The target is a bacterial OsmC family peroxiredoxin: MAHARASIETTNYKTAIATGHQGHHKLTADEGPELGGKDAGPAPYDLLTSALGACTVITLRMYAERKKWPVTAVHADVHFSRDGDKQRIDRVLTIEGQVDDEQKKRMVDIAERTPVTLTLKGGLEIRTTLA

The starting design is an 87-residue minibinder: GPIKNANGETEEELERRLMRRIKALVNRLVRLDREYAAAKRSGKASKAELERMENAEESVWFQIVAIARLLGVNYKAMVEEAEAAQQ

Predicted structure:
């Protein structure tokens, strides 16, 4: 299963993250100076858009491999925005390789159906407890 | 206490259920792939019929990829095994 442990102490707002199997991947998160942080790493919503971007390009690469389509690169520019209570993500795909417009349209359709995309669209039950 | 999901499953119990499901989905993917290839080779299937078959196959493939990511398993190896078994 997917797992992350995030830890913050008294240095605002440097956050140590261990993720992956047995926590073997390490990241640093923070906030920007507008919130009193030091910008020492991505902010929480940068991590959210990064997770969607990674899922998008990895899944499209896997799909292109399965179809044996000559895709040489996939890029996803992912933007989160909020206006009051309304939130949205805008995702722009760039697909490089000897692929035609029909193949690109198919990859856009696949992107709309990726697991993290569906998770974000559907929402999640979140339960919080103390240890 | 151990973390449990909405169905009251521990991580290990969920893992076992997902392993059973991905195995079933892989077998289904191989069958759908063969049906699609046969339909395309026949020359008798309409464009709409081929598209419908491709969409069904992709839906199964998505479920396989999603489960494989959660389990950390090599789904490509599982597909290869299923293909060999169904020859």
């Amino acid at each position: 299963m997917a797992h992350a442990r995030a830890s913050i102490e008294t240095t605002n707002y440097k956050t140590a993250i261990a993720t992956g199997h047995q926590g073997h991947h390490k990241l640093t998160a923070d906030e920007g100076p507008e919130l009193g942080g030091k910008d020492a790493g991505p902010a929480p919503y940068d991590l959210l858009t990064s997770a969607l971007g990674a899922c998008t390009v990895i899944t499209l690469r896997m799909y292109a491999e399965r179809k044996k389509w000559p895709v040489t690169a996939v890029h996803a520019d992912v933007h989160f925005s909020r206006d009051g209570d309304k939130q949205r993500i805008d995702r722009v795909l760039t697909i490089e390789g000897q692929v035609d417009d029909e193949q690109k349209k198919r990859m856009v359709d696949i992107a709309e159906r990726t697991p993290v995309t569906l998770t974000l669209k559907g929402g999640l039950e979140i339960r919080t407890t103390l240890a | 206490g151990p973390i449990k999901n909405a169905n009251g499953e521990t991580e290990e119990e969920l893992e076992r259920r997902l392993m059973r499901r991905i195995k079933a989905l892989v077998n289904r993917l191989v069958r759908l792939d063969r049906e699609y290839a046969a339909a395309k080779r026949s020359g008798k299937a309409s464009k709409a019929e081929l598209e419908r078959m491709e969409n069904a196959e992709e839906s199964v493939w998505f479920q396989i990829v999603a489960i494989a990511r959660l389990l950390g398993v090599n789904y490509k190896a599982m597909v290869e095994e299923a293909e060999a078994a169904q020859q």

The site is mostly helical. One stretch of the target presents Ile58, Thr59, Met62 and Tyr63, followed by the charged Glu65, Arg66 and Lys67. Another supplies Arg106, Ile110, Arg113 and Pro115, and the N-terminal Met1 also takes part. The binder meets this surface mainly with its second helix. All structures and binding effects here are computed, not measured.

The first mutant carries Glu58Asp in helix 2. The binder's glutamate hydrogen-bonds to target Tyr63, rests against Tyr63 and Ile110, and forms salt bridges with Arg106 and Arg113, but lies near the like-charged Asp109. With the starting design as the baseline, the mutation raises predicted affinity. Aspartate keeps the Tyr63, Ile110 and Arg106 contacts and trades Arg113 for Arg66, although the binder loses packing on target Thr114 and Pro115. The shorter side chain may help by drawing its charge away from Asp109. This mutant becomes the parent sequence, on which the next mutation is made.

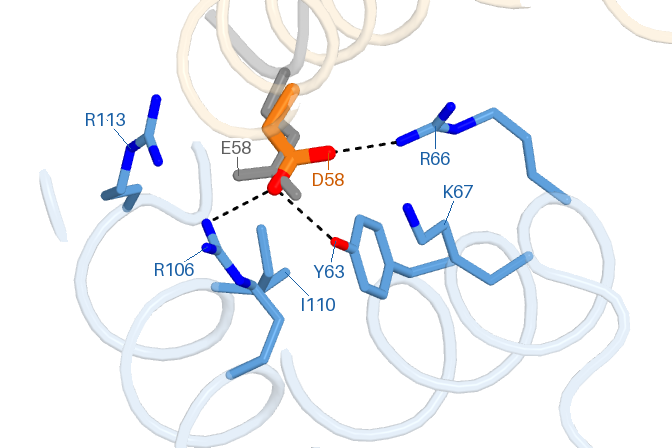
Glu58Asp, with the old side chain gray, the new one orange, and target residues including Tyr63, Arg66, Arg106 and Arg113 blue. Throughout, dashed lines are the polar contacts of just the one model drawn; a bond that most other predictions lack is treated as absent in the text.

Phe62Leu changes a helix 2 residue lying against target Ile110 and Arg113. If we introduce it, we see much tighter predicted binding. Leucine keeps both contacts, while binder Ala66 regains target Pro115 and binder Glu11 and Leu14 settle against target Met1. A smaller hydrophobic group probably lets the helix seat better. The mutation is carried forward.

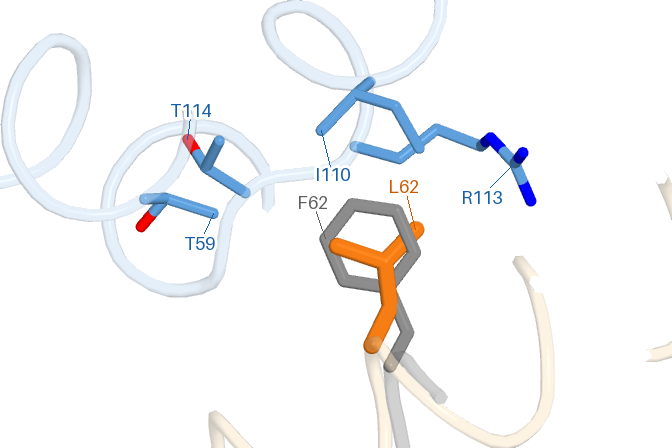
Phe62Leu beside target Thr59, Ile110, Arg113 and Thr114.

Further along helix 2, Arg69Phe replaces an arginine that hydrogen-bonds to target Thr59. Modelled binding comes out stronger than for the parent sequence. The ring gives up that bond and nestles against target Ile58, Met62 and Pro115, a nonpolar patch that likely suits it better than a charged group. Phe69 joins Asp58 and Leu62 in the parent sequence.

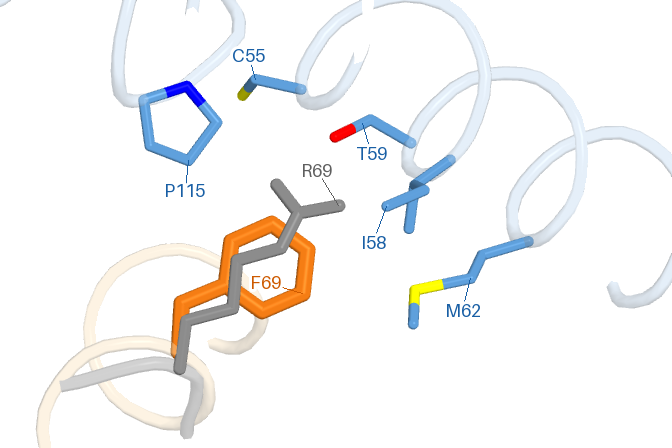
Arg69Phe with target Ile58, Thr59, Met62 and Pro115.

Val65Leu enlarges a helix 2 residue that only grazes target Thr59 and Pro115. What it produces is essentially unaltered predicted binding. Leucine reaches target Met62, but binder Trp61 and Phe69 already touch that residue, perhaps leaving little to gain. Valine stays.

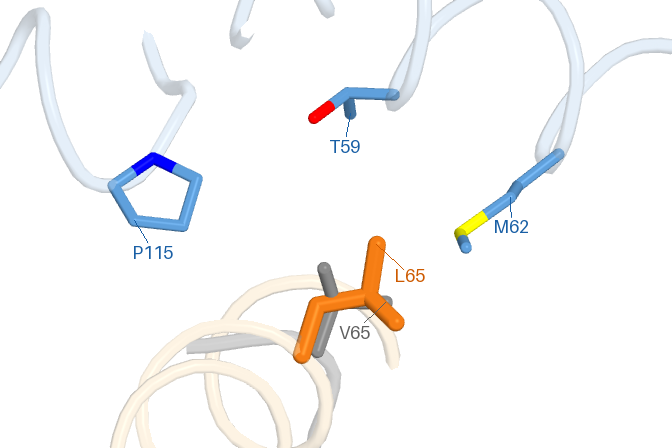
Val65Leu near target Thr59, Met62 and Pro115.

Ser59Val alters a helix 2 serine in marginal contact with target Arg113. Relative to the parent sequence, it is predicted to be neutral for binding. Valine engages the arginine no more than serine does, which may be why so little changes. It is not adopted.

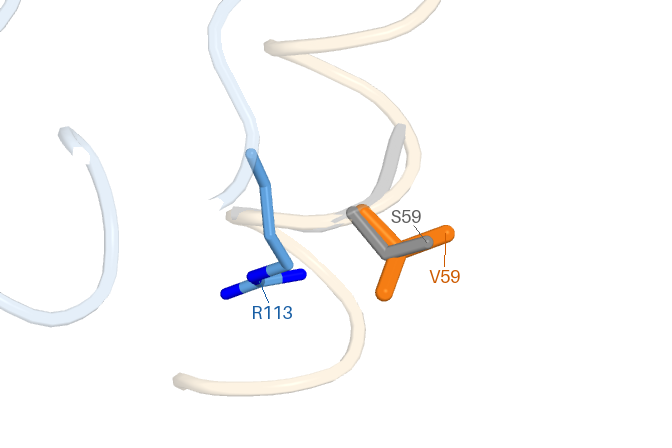
Ser59Val beside target Arg113.

Asp58Arg reverses the charge of the binder aspartate, which now hydrogen-bonds to target Tyr63, touches Ile110 and pairs with Arg106. The prediction is a large setback. Arginine still lies against Tyr63 and Ile110, but brings positive charge close to target Arg106 and Arg113, and binder Glu54 loses its salt bridges to target Lys67 and Arg106. Repulsion in this basic region is the likely cause, and aspartate stays.

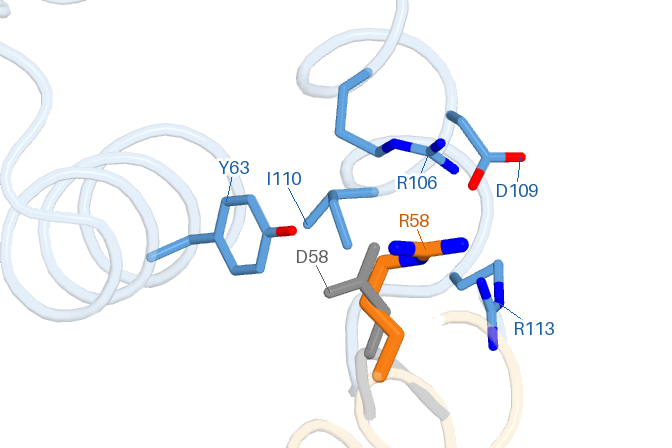
Asp58Arg among target Tyr63, Arg106, Asp109, Ile110 and Arg113.

Asp58Pro replaces the same aspartate, with its bonds to target Tyr63 and Arg106, by an uncharged ring. Against the parent sequence, it lowers predicted affinity, though less than arginine does. Proline touches both residues and Ile110 but makes neither polar bond. Binder Glu54 again loses its salt bridges, while binder Glu57 gains a hydrogen bond to target Tyr63. The missing charge and proline's tendency to distort helices could both contribute. The mutation is dropped.

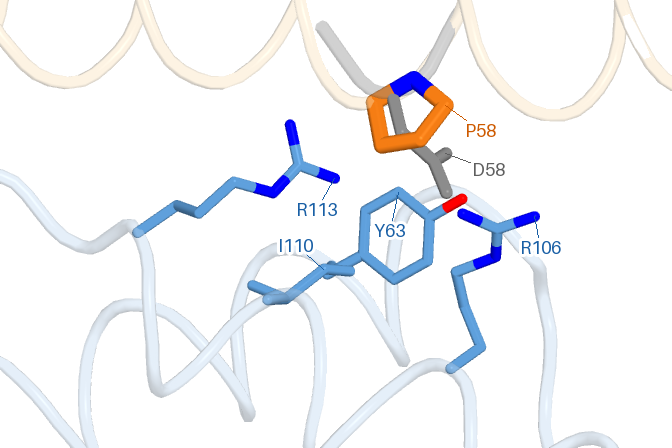
Asp58Pro with target Tyr63, Arg106, Ile110 and Arg113.

Trp61Phe shrinks the helix 2 aromatic that spans target Thr59, Met62, Tyr63 and Arg66. If we introduce it, modelled binding holds steady. Phenylalanine keeps all but Thr59, and binder Val65 closes in on target Met62 and Pro115, possibly making up the difference. The parent sequence keeps tryptophan.

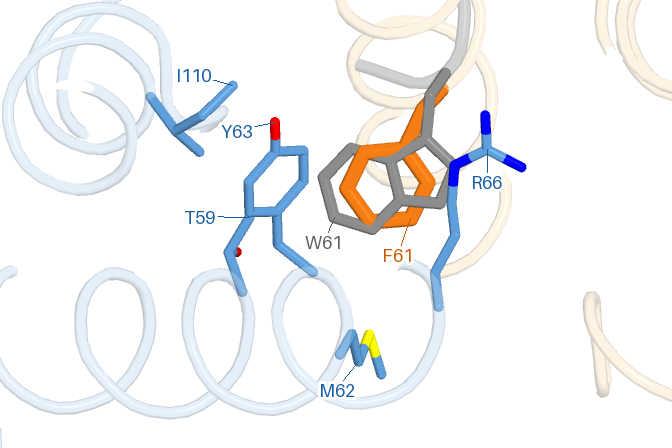
Trp61Phe against target Thr59, Met62, Tyr63 and Arg66.

In helix 3, Tyr75Leu replaces a tyrosine that just brushes target Met62. Computed binding comes out about equal to that of the parent sequence. Leucine has no consistent target contact, though binder Ser59 gains a hydrogen bond to target Arg113 and binder Val65 meets target Pro115. The position seems peripheral and is left unchanged.

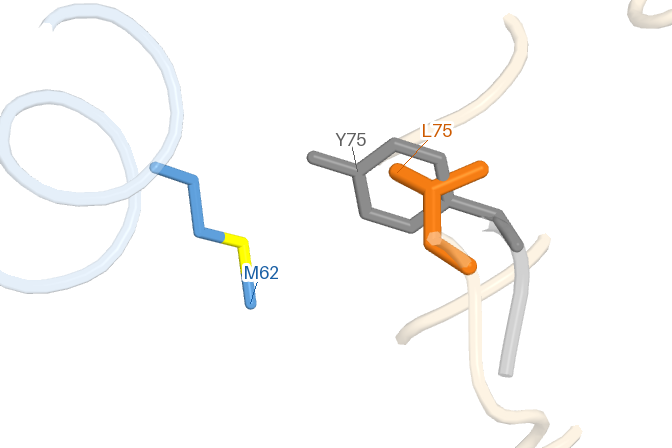
Tyr75Leu near target Met62.

Also in helix 3, Lys76Arg changes the salt-bridge partner of target Glu65. What this produces in the prediction is much the same binding. Arginine forms the same bridge, suggesting that either positive side chain serves. Lysine is retained.

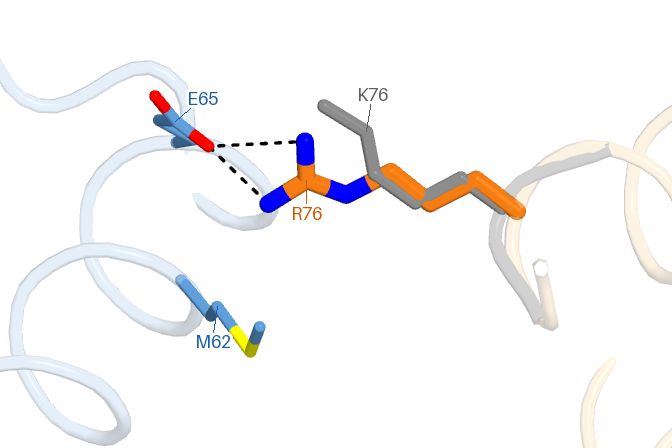
Lys76Arg with target Met62 and Glu65.

Back in helix 2, Glu57Tyr replaces a glutamate paired with target Arg66. It is predicted to be strongly detrimental to binding. Tyrosine hydrogen-bonds to Arg66 and lies against it, but the salt bridge is gone, and binder Leu29 and Trp61 both lose their packing on that arginine. The glutamate may hold Arg66 where these other residues can reach it, and it stays.

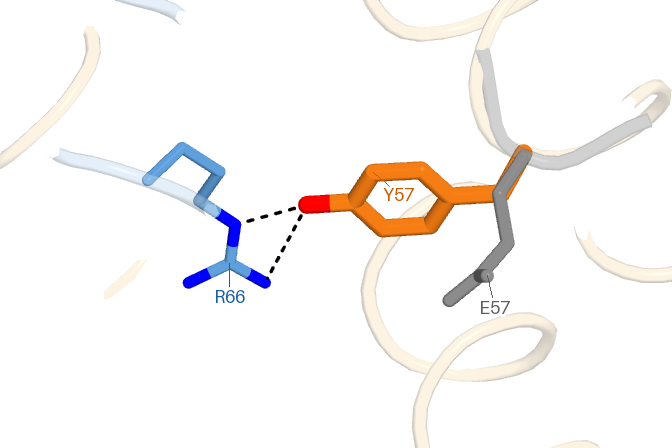
Glu57Tyr beside target Arg66.

Phe69Tyr adds a hydroxyl to the binder ring that covers target Ile58, Met62 and Pro115. For predicted binding, it is a wash. Tyrosine keeps the packing and hydrogen-bonds to target Thr59, as the original arginine does. Taken together, these variants suggest that covering the patch matters more than making that bond. Phenylalanine remains.

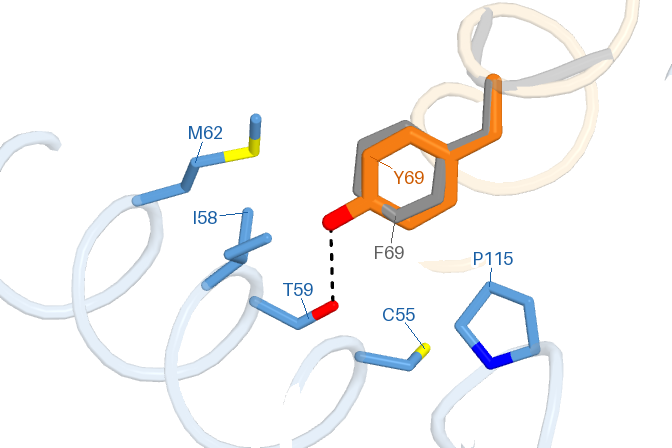
Phe69Tyr with target Ile58, Thr59, Met62 and Pro115.

In helix 1, Leu14Ile reshapes a side chain resting on target Met1. With the parent sequence as the baseline, predicted affinity stays level. Isoleucine makes the same contact, so the exact branching appears unimportant. The mutation is not kept.

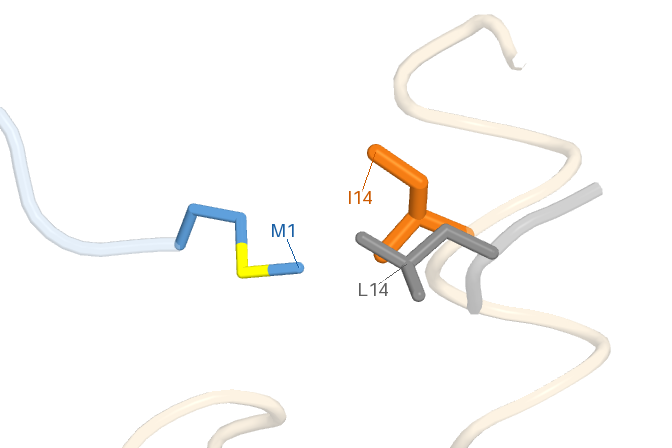
Leu14Ile beside target Met1.

Leu14Glu puts a charge at that same contact with target Met1. If we introduce it, we again see steady predicted binding. Glutamate also rests on Met1, and binder Ser59 picks up a hydrogen bond to target Arg113. Tolerance of such different side chains suggests that this contact contributes little. Leucine stays.

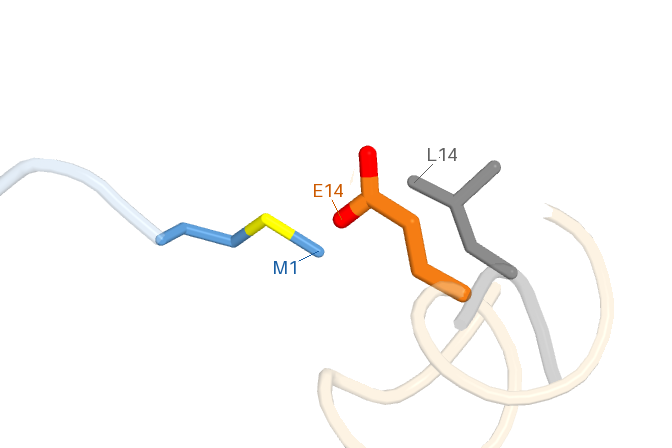
Leu14Glu beside target Met1.

Ser59Glu makes an acid of the binder serine that skims target Arg113. Modelled binding comes out about equal to that of the parent sequence. A salt bridge to Arg113 does form, but its benefit may be offset by the cost of taking water away from the charges. As with valine, the parent sequence keeps serine.

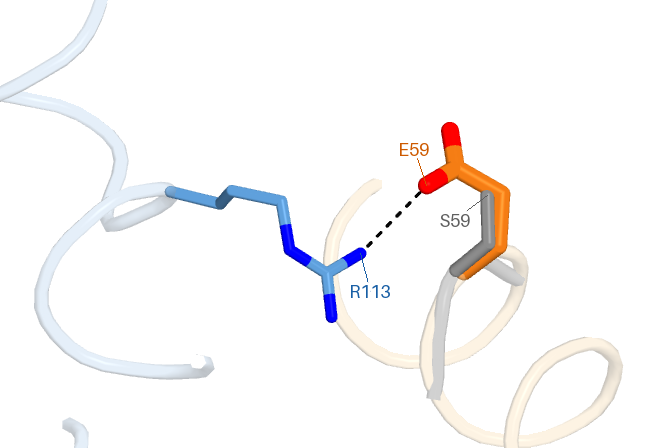
Ser59Glu beside target Arg113.

Glu51Asp shortens a helix 2 acid that pairs with target Arg106 but sits near the like-charged Glu102. What it produces is little change in predicted binding. Aspartate keeps the bridge and avoids Glu102, and binder Ser59 hydrogen-bonds to target Arg113. These contacts look favorable and do not explain the flat result. Glutamate is retained.

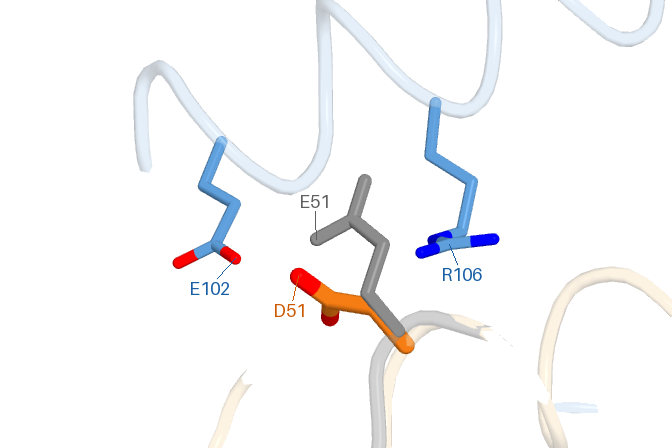
Glu51Asp with target Glu102 and Arg106.

Val65Gln places a polar amide where the binder's valine lightly touches target Thr59 and Pro115. Relative to the parent sequence, it is expected to be detrimental to binding. Glutamine makes only glancing contact with target Met62 and Pro115. Since leucine is tolerated here, the likelier problem is an unpartnered polar group in nonpolar surroundings, more than size. Valine stays.

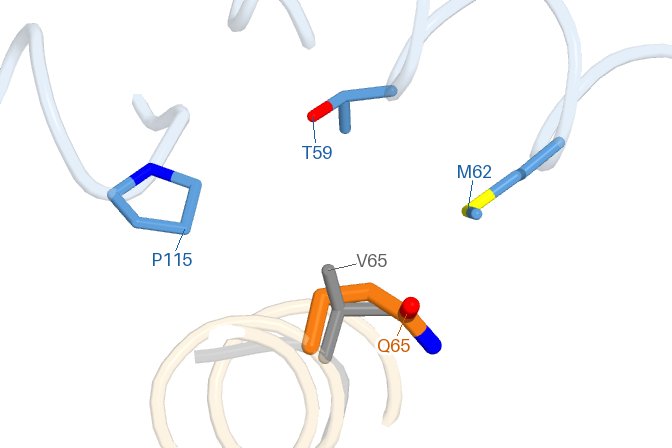
Val65Gln near target Thr59, Met62 and Pro115.

Leu62Asp puts an acid in place of the binder leucine that lies against target Ile110 and Arg113. It is a predicted setback. Aspartate forms a salt bridge with Arg113 but loses Ile110, which binder Trp61 now touches. The new charge pair apparently cannot replace leucine's hydrophobic fit, and the mutation is dropped.

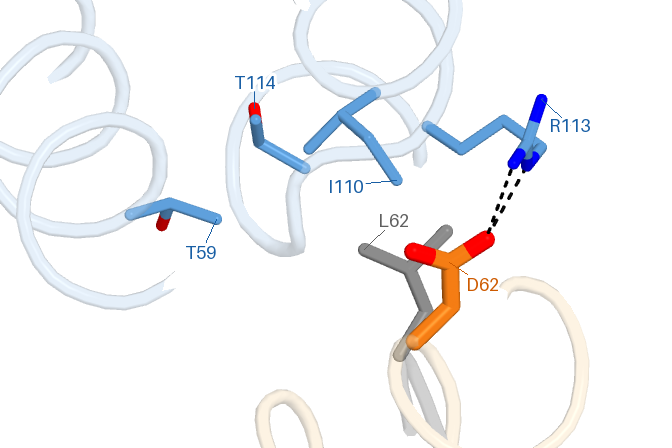
Leu62Asp beside target Thr59, Ile110, Arg113 and Thr114.

The best design overall carries Glu58Asp, Phe62Leu and Arg69Phe, and is predicted to bind far better than the start, with a confidently modelled interface: GPIKNANGETEEELERRLMRRIKALVNRLVRLDREYAAAKRSGKASKAELERMENAEDSVWLQIVAIAFLLGVNYKAMVEEAEAAQQ

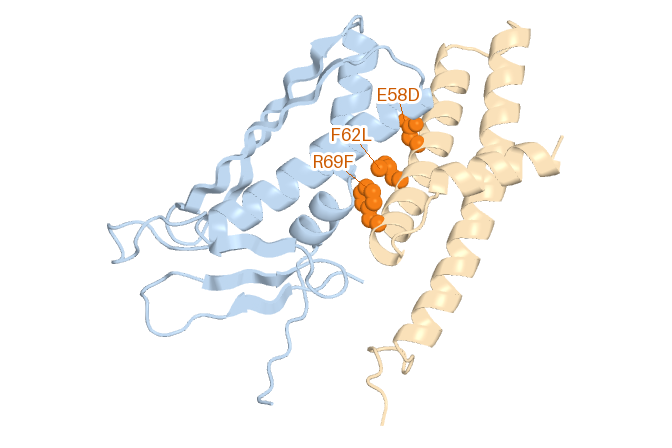
The final complex, with the target pale blue, the binder pale orange, and side chains that differ from the start as orange spheres.

The predictions favor a binder helix that offers acids to the target's basic residues and nonpolar groups to the patch alongside. Binder position 58 does best with a short acid reaching target Tyr63 and Arg106, and position 57 with an acid for target Arg66. Binder Glu51 and Glu54 extend this charged network, and either lysine or arginine at 76 pairs with target Glu65. The nonpolar contacts call for an aromatic at binder position 61 across target Met62 and Tyr63, leucine at 62 against target Ile110, and phenylalanine or tyrosine at 69 over target Ile58, Met62 and Pro115. Valine or leucine suits binder position 65, while 14, 59 and 75 tolerate the changes tried.

The predictions most strongly disfavor a positive charge at binder position 58 and trading the acid at 57 for tyrosine. They also argue against proline at 58, a bulky ring or an acid at 62, a polar amide at 65 and arginine at 69. An extra hydrogen bond or salt bridge does not by itself promise tighter predicted binding.